Student: The target is dodecin, and the site combines a strand's backbone hydrogen-bonding groups with a helix bearing both greasy and charged side chains. How can a nanobody satisfy that mixture?

Target sequence: MSNHTYRVTEIFGTSPDGVDQAIRNGISRASRTLRNLDWFEVTQVRGQITDGEIAHWQVGLKVGFRLEDAD

Starting nanobody, numbered sequentially rather than by an antibody scheme: QVQLQESGGGLVQAGGSLKLSCTASGLVELLLIMGWFRQIARKKREFVASIATRDGTTNYLDSVKGRFIISRDDAKNTLYLQMNSLKPEDTAVYYCAADTVYIAGVVLDDYDYWGQGTQVTVSS

The two are predicted to dock like this:
């Protein structure tokens, strides 16, 4: 039986193109720096309103990634 | 789109001080982090300092802690780097950088937006 240790970190992403794009931006960037990203949980969705319109989205995430074993 | 422009570089004697500025324009509301990097010719860029736009959390390269201070003026969309007690090894091209992603506890070096750089030369 294999046991894995996970770390959780907070990631924020922004996009003018919607909540899903803001999430994708955050995950894509985290994947370049952190290995073994397994899951995410949305913790915040915020939008900036300008002149009655949504100007952009800011999304906060918790991201879980599996720690690699050291030799 | 975000554009970054650095200024304030120059020649300074060892032990001296210099303040760099970086003005951000365009869709600056998308930025979640801003920072300074430096590059000696033919070497990889080196992280120097960063500041998160949400809460002002800062991070510094260990070798500049206590000597360099990053700060931001929200009203002017301007990032600053106050460099004190300068040493010849601080000589480099300094780049302003910014990104639309912030990862807590992680120093990113792959930002999406970069300035053109400003030369800082520290003479002995």
């Amino acid at each position: 039986m294999s046991n894995h240790t996970y770390r959780v970190t907070e990631i924020f992403g922004t996009s003018p193109d919607g909540v899903d794009q803001a999430i994708r931006n955050g995950i894509s960037r985290a994947s370049r720096t952190l290995r073994n990203l397994d899951w995410f949980e949305v913790t915040q969705v915020r939008g900036q309103i300008t002149d009655g319109e949504i100007a952009h989205w800011q999304v906060g995430l918790k991201v879980g990634f599996r720690l690699e074993d050291a030799d | 789109q975000v554009q970054l422009q650095e200024s304030g570089g120059g020649l300074v004697q060892a032990g001296g001080s210099l303040k760099l500025s970086c003005t951000a324009s365009g869709l600056v509301e998308l930025l979640l982090i801003m920072g300074w990097f430096r590059q000696i010719a033919r070497k990889k860029r080196e992280f120097v300092a960063s500041i998160a736009t949400r809460d002002g959390t800062t991070n510094y390269l260990d070798s500049v802690k206590g000597r360099f201070i990053i700060s931001r003026d929200d009203a002017k969309n301007t990032l600053y780097l106050q460099m004190n007690s300068l040493k010849p090894e601080d000589t480099a091209v300094y780049y302003c950088a910014a990104d639309t992603v912030y990862i807590a506890g992680v120093v990113l070096d792959d930002y999406d937006y970069w300035g053109q750089g400003t030369q800082v030369t520290v003479s002995s």

Tutor: The binder's CDR3 pairs with the strand from target Thr9 to Thr14 and reaches the helix around Arg29, while CDR1 and CDR2 touch the neighboring sheet. All structures and binding effects here are computed estimates, untested by experiment.

Student: Do Y102W and A104V together improve the fit?

Tutor: Yes, predicted binding improves, and this becomes the working design. Both CDR3 positions keep their backbone hydrogen bonds to the strand. Trp102 rests on target Phe12 as tyrosine did, while Val104 adds Phe12 to alanine's packing against Glu10. Covering more of that ring plausibly helps, though the pair shares the credit.

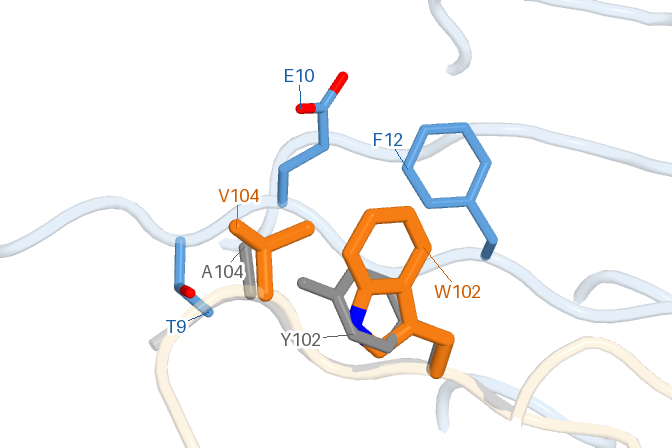
Y102W and A104V beside target Thr9, Glu10 and Phe12, with old side chains gray, new ones orange and target residues blue. Only one of the repeated predictions is pictured each time, with dashes for its possible hydrogen bonds; the text goes by what most predictions agree on, which may be fewer bonds.

Student: True or false: adding Y111K makes it bind less tightly.

Tutor: True, the prediction is weaker, so the edit is dropped. Either side chain at this CDR3 position only grazes target Arg29, and the contacts don't explain the loss.

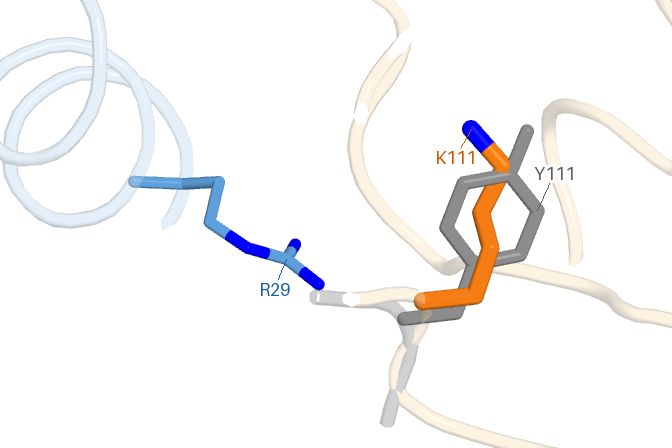
Y111K near target Arg29.

Student: With R54K and L108Y, would the binder hold on more firmly?

Tutor: Yes, more firmly in the model, and both carry forward. In CDR2, Lys54 keeps arginine's packing on target Phe12 and hydrogen bonds to Gln44 and Gln58, though it stops packing on Gln58 and remains near the like charge of Arg46. In CDR3, Tyr108 gives up leucine's contact with Thr33 but keeps Arg29, whose flat, charged end can suit an aromatic ring. Either edit could be responsible.

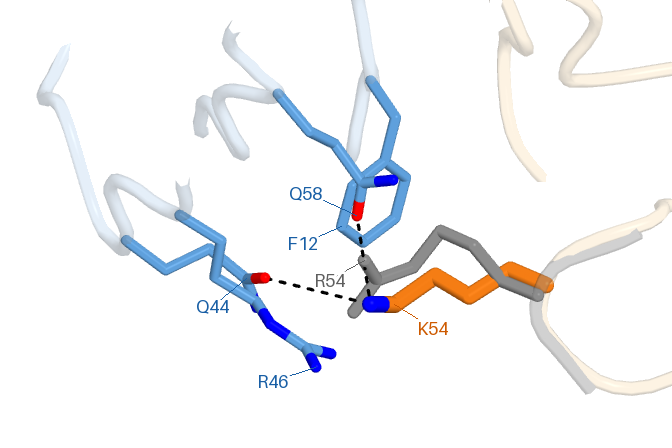
R54K among target Phe12, Gln44, Arg46 and Gln58.

Student: Do I103R and Y108E make the surfaces more complementary?

Tutor: No, computed binding is far worse, with no reliable pose. In the working design, Ile103 nestles between strand and helix against target Ile11, Arg29, Ala30 and Thr33. Arginine would bring charge into that largely nonpolar spot, while glutamate removes the ring from Arg29. Both may contribute.

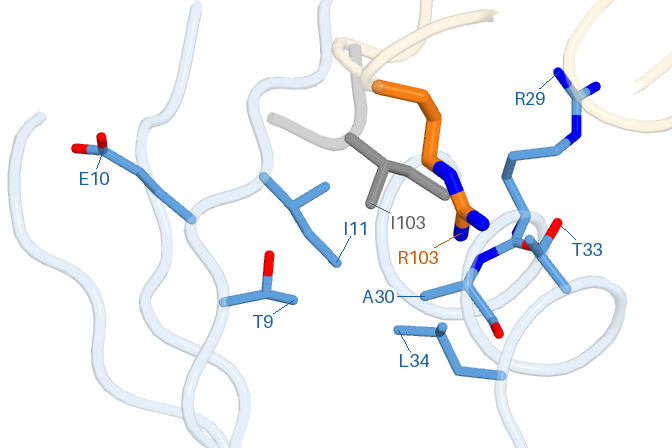
I103R overlaid on the earlier design's pose, near target Ile11, Arg29, Ala30 and Thr33.

Student: True or false: V101W loosens binding.

Tutor: True, the model rates it far worse and cannot place the binder confidently. Val101 in CDR3 sits against target Asn25, Gly26 and Arg29. Glycine leaves a shallow hollow on the helix, probably too small for tryptophan.

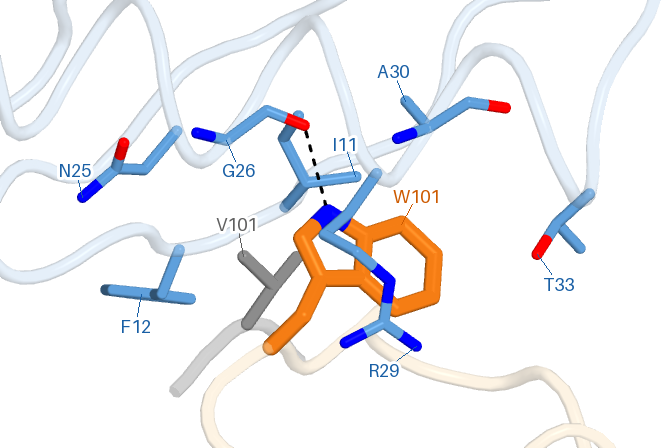
V101W near target Asn25, Gly26 and Arg29.

Student: Would K54F give a firmer hold?

Tutor: No, a weaker one is predicted. Phenylalanine packs on target Arg46 but loses Phe12 and cannot hydrogen-bond to Gln44 or Gln58. Those bonds seem worth more than escaping the nearby positive charge.

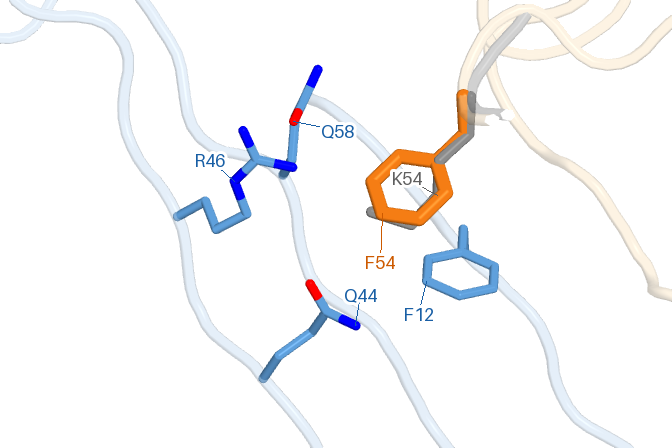
K54F among target Phe12, Gln44, Arg46 and Gln58.

Student: Does Y111K improve the fit now that the binder has Lys54 and Tyr108?

Tutor: Yes, this time predicted binding improves, and Lys111 joins the working design. It still only brushes target Arg29, and binder Ile103 loses its contact with Ala30, so the contacts offer no clear reason. An edit's effect can depend on the surrounding sequence.

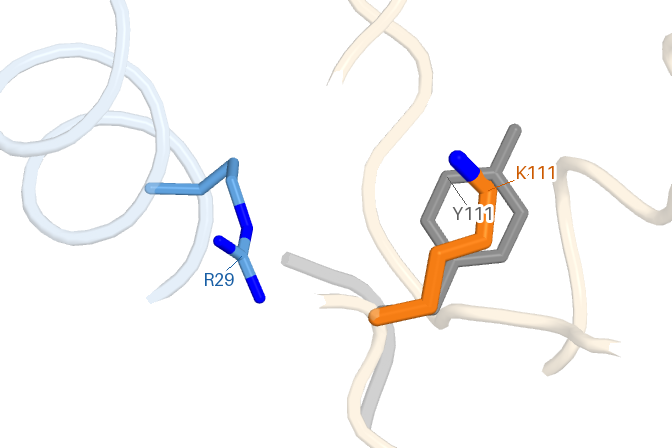
Y111K beside target Arg29.

Student: True or false: reverting with Y108L weakens binding.

Tutor: True, the computed loss is large. Leucine touches target Thr33 instead of Arg29, and binder Ile103 slips off both while regaining Ala30. Tyrosine appears to help seat the loop against the helix in this design.

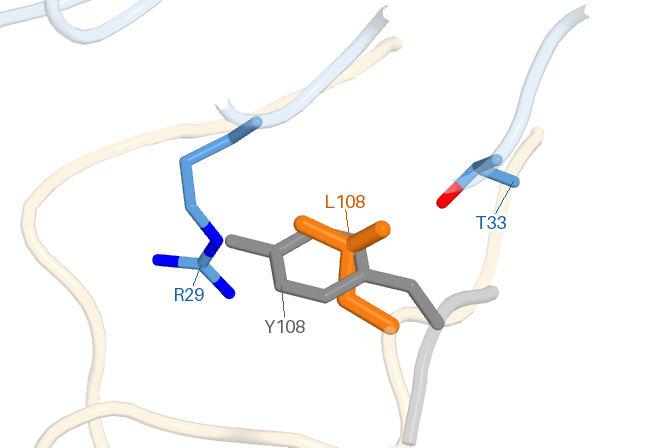
Y108L beside target Arg29 and Thr33.

Student: Would L32I with K111V tighten the grip?

Tutor: No, the expected grip is far weaker. Leu32 in CDR1 covers target Phe12, Gly13 and Thr14, whereas isoleucine, branching closer to the backbone, misses Gly13. Val111 remains marginal at Arg29, and binder Tyr108 loses its packing there. The blame can't be divided.

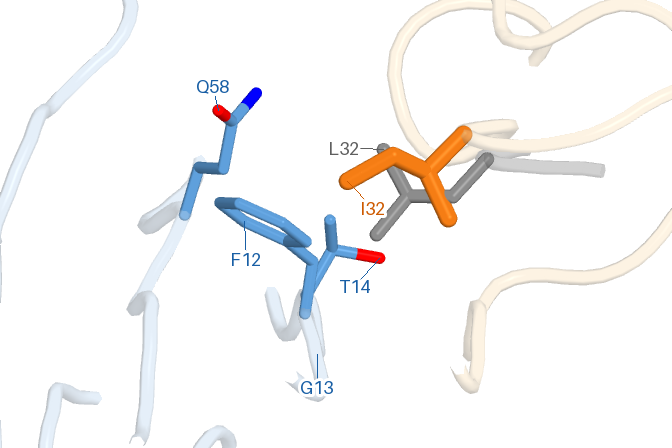
L32I against target Phe12, Gly13 and Thr14.

Student: Does V101M improve complementarity?

Tutor: No, modeled binding worsens greatly. Methionine keeps target Arg29 but trades Asn25 and Gly26 for Ile11 and Ala30, and neighboring binder Thr100 loses its hydrogen bonds to Thr14. As with tryptophan, extra size seems to be the trouble, here disturbing the strand pairing.

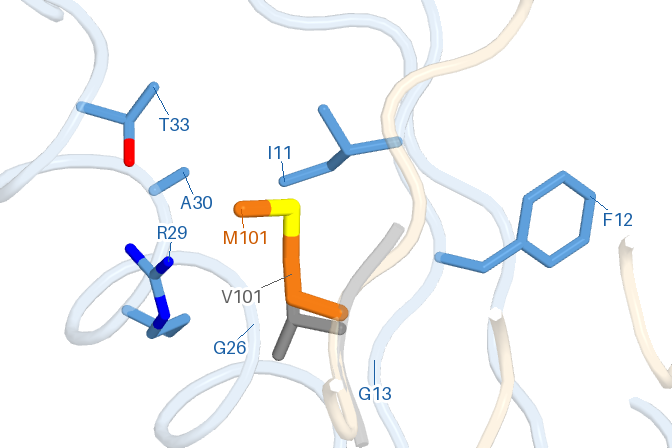
V101M among target Ile11, Gly26, Arg29 and Ala30.

Student: True or false: the V104A variant binds less tightly than the working design.

Tutor: True, as predicted. Alanine keeps the backbone bonds to target Thr9 and Glu10 but no longer reaches Phe12, and binder Lys54 loses its bond to Gln44. This isolates a benefit of valine, probably its cover of Phe12.

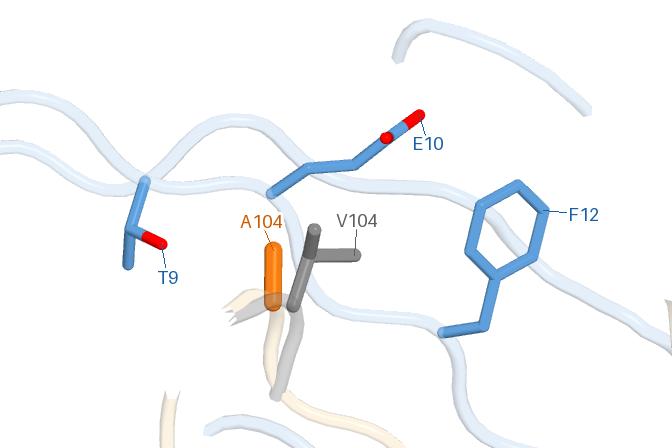
V104A beside target Thr9, Glu10 and Phe12.

Student: Would K54F paired with T100E hold more firmly?

Tutor: No, far less firmly in the prediction. Phe54 now packs on both target Phe12 and Arg46, but again forfeits the bonds to the glutamines. Glu100 keeps threonine's backbone bonds to Thr14, while binder Leu30 loses Ser15. The drop exceeds that from K54F earlier, though the working design has changed too.

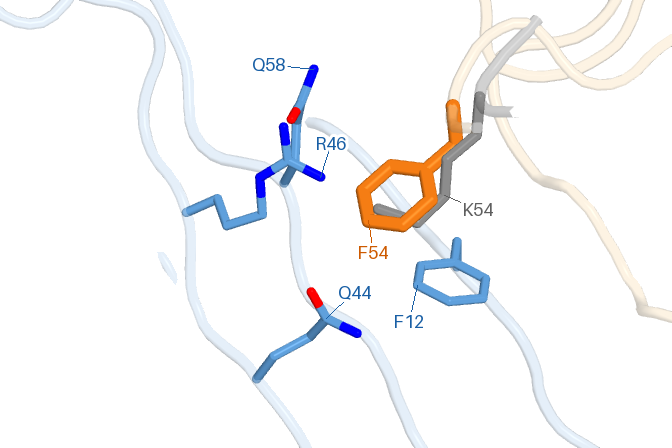
K54F near target Phe12, Gln44, Arg46 and Gln58.

Student: Do I103N and V106L give a better fit?

Tutor: No, predicted binding is far worse, and no dependable pose emerges. Asparagine puts a polar amide where Ile103 packs on target Ile11, Arg29 and Thr33. Val106, also in CDR3, only skims Thr33 and Leu34. That makes the isoleucine's loss the likelier cause, though it isn't isolated.

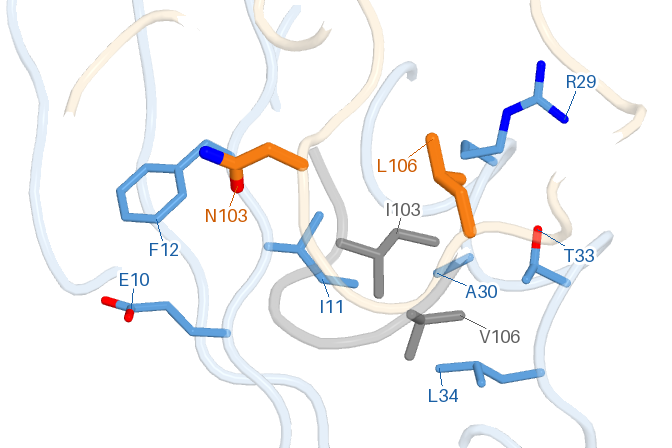
I103N and V106L overlaid on the earlier design's pose, near target Ile11, Arg29, Thr33 and Leu34.

Student: True or false: L32Y with T100Y reduces binding.

Tutor: True, the estimate falls sharply, and the binder's placement becomes uncertain. Leu32 and Thr100 both meet the strand at target Thr14, so two bulky rings could crowd the backbone pairing.

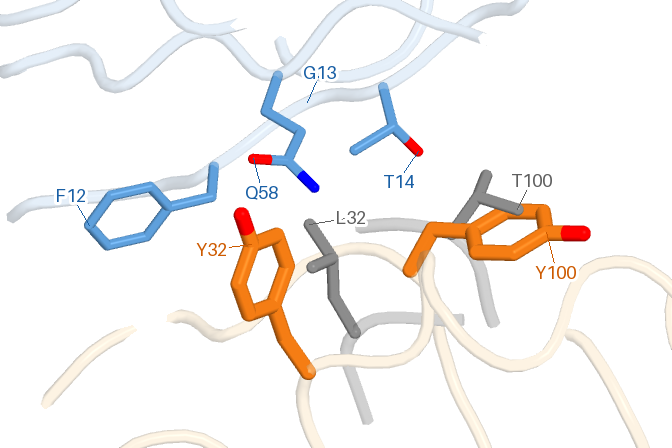
L32Y and T100Y near target Phe12, Gly13, Thr14 and Gln58.

Student: Would L30Y with I103R strengthen the hold?

Tutor: No, the modeled hold is far weaker, with no trustworthy pose. Leu30 in CDR1 normally packs on target Ser15, Pro16 and His56, where tyrosine may fit poorly. Arginine again replaces the nonpolar Ile103, so either edit could be the cause.

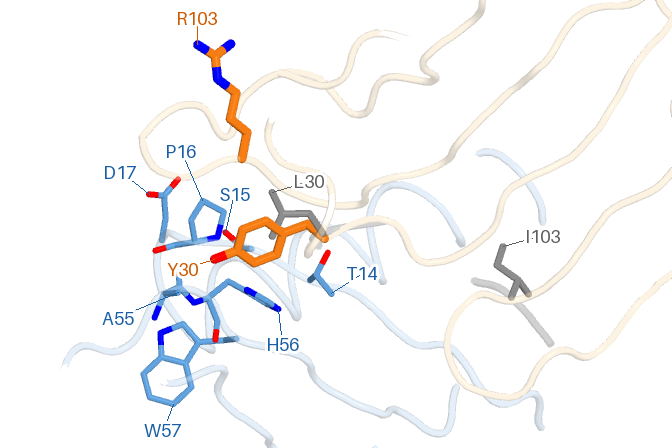
L30Y and I103R overlaid on the earlier design's pose, with target Ser15, Pro16 and His56 shown.

Student: Does L30F alone improve the fit?

Tutor: No, computed binding is far worse. Phenylalanine keeps the backbone bond to target Thr14 and packing on Pro16 and His56, but loses Ser15. That small change hardly explains so large a drop, though leucine's shape may suit this corner better than a flat ring.

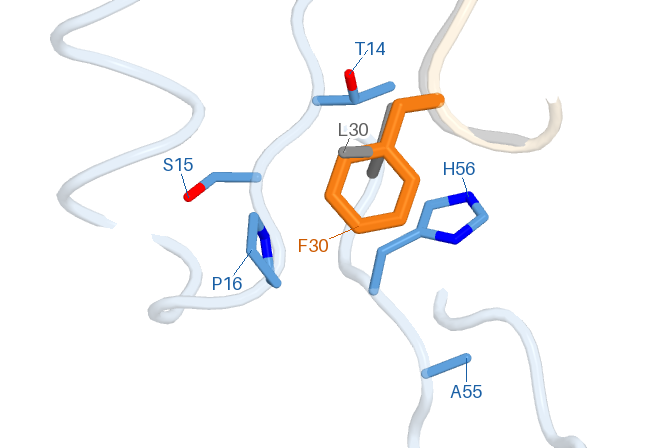
L30F near target Thr14, Ser15, Pro16 and His56.

Student: True or false: E29D with D99T binds less tightly.

Tutor: True, a large loss is predicted. At binder position 29 in CDR1, either acid makes only glancing contact with target His56. In CDR3, neutral Thr99 gives up aspartate's salt bridge to target Arg29, which is the likelier cause, although the edits come together.

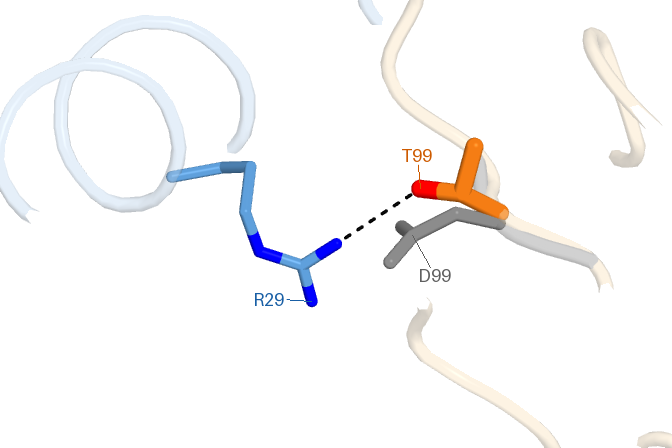
D99T beside target Arg29.

Student: Which design comes out best overall?

Tutor: The one carrying R54K, Y102W, A104V, L108Y and Y111K. It is predicted to bind far better than the start, with a confidently modeled interface.

Final sequence: QVQLQESGGGLVQAGGSLKLSCTASGLVELLLIMGWFRQIARKKREFVASIATKDGTTNYLDSVKGRFIISRDDAKNTLYLQMNSLKPEDTAVYYCAADTVWIVGVVYDDKDYWGQGTQVTVSS

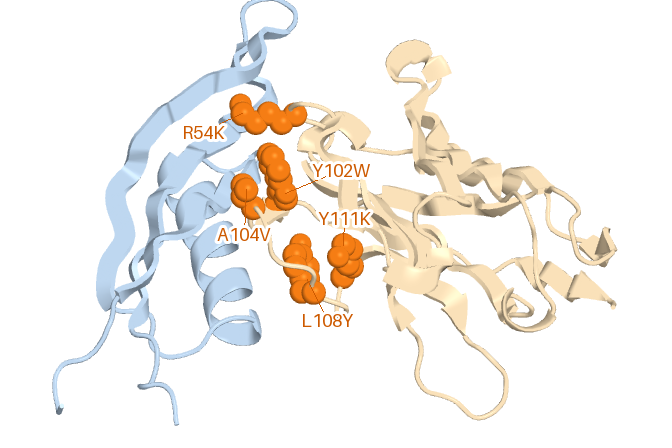
The final complex, with the target pale blue, the binder pale orange and side chains that differ from the start as orange spheres.

Student: So what does this target want from a binder?

Tutor: The predictions favor backbone pairing with the target's strand through binder positions 100, 102 and 104, with Leu30, Leu32, Trp102 and Val104 packing along it and around target Phe12. Against the helix, they favor a compact valine at 101 and a nonpolar isoleucine at 103. Target Arg29 is best surrounded by binder Tyr108 and the acids Asp99, Asp110 and Asp112, while position 54 suits a hydrogen-bond donor that reaches target Gln44 and Gln58. Lys111 helps only in context.

They disfavor extra bulk at 101, phenylalanine at 30 or 54, and shrinking Val104 or Tyr108. Paired edits also caution against polar side chains at 103, reshaping Leu32 and removing the charge at 99.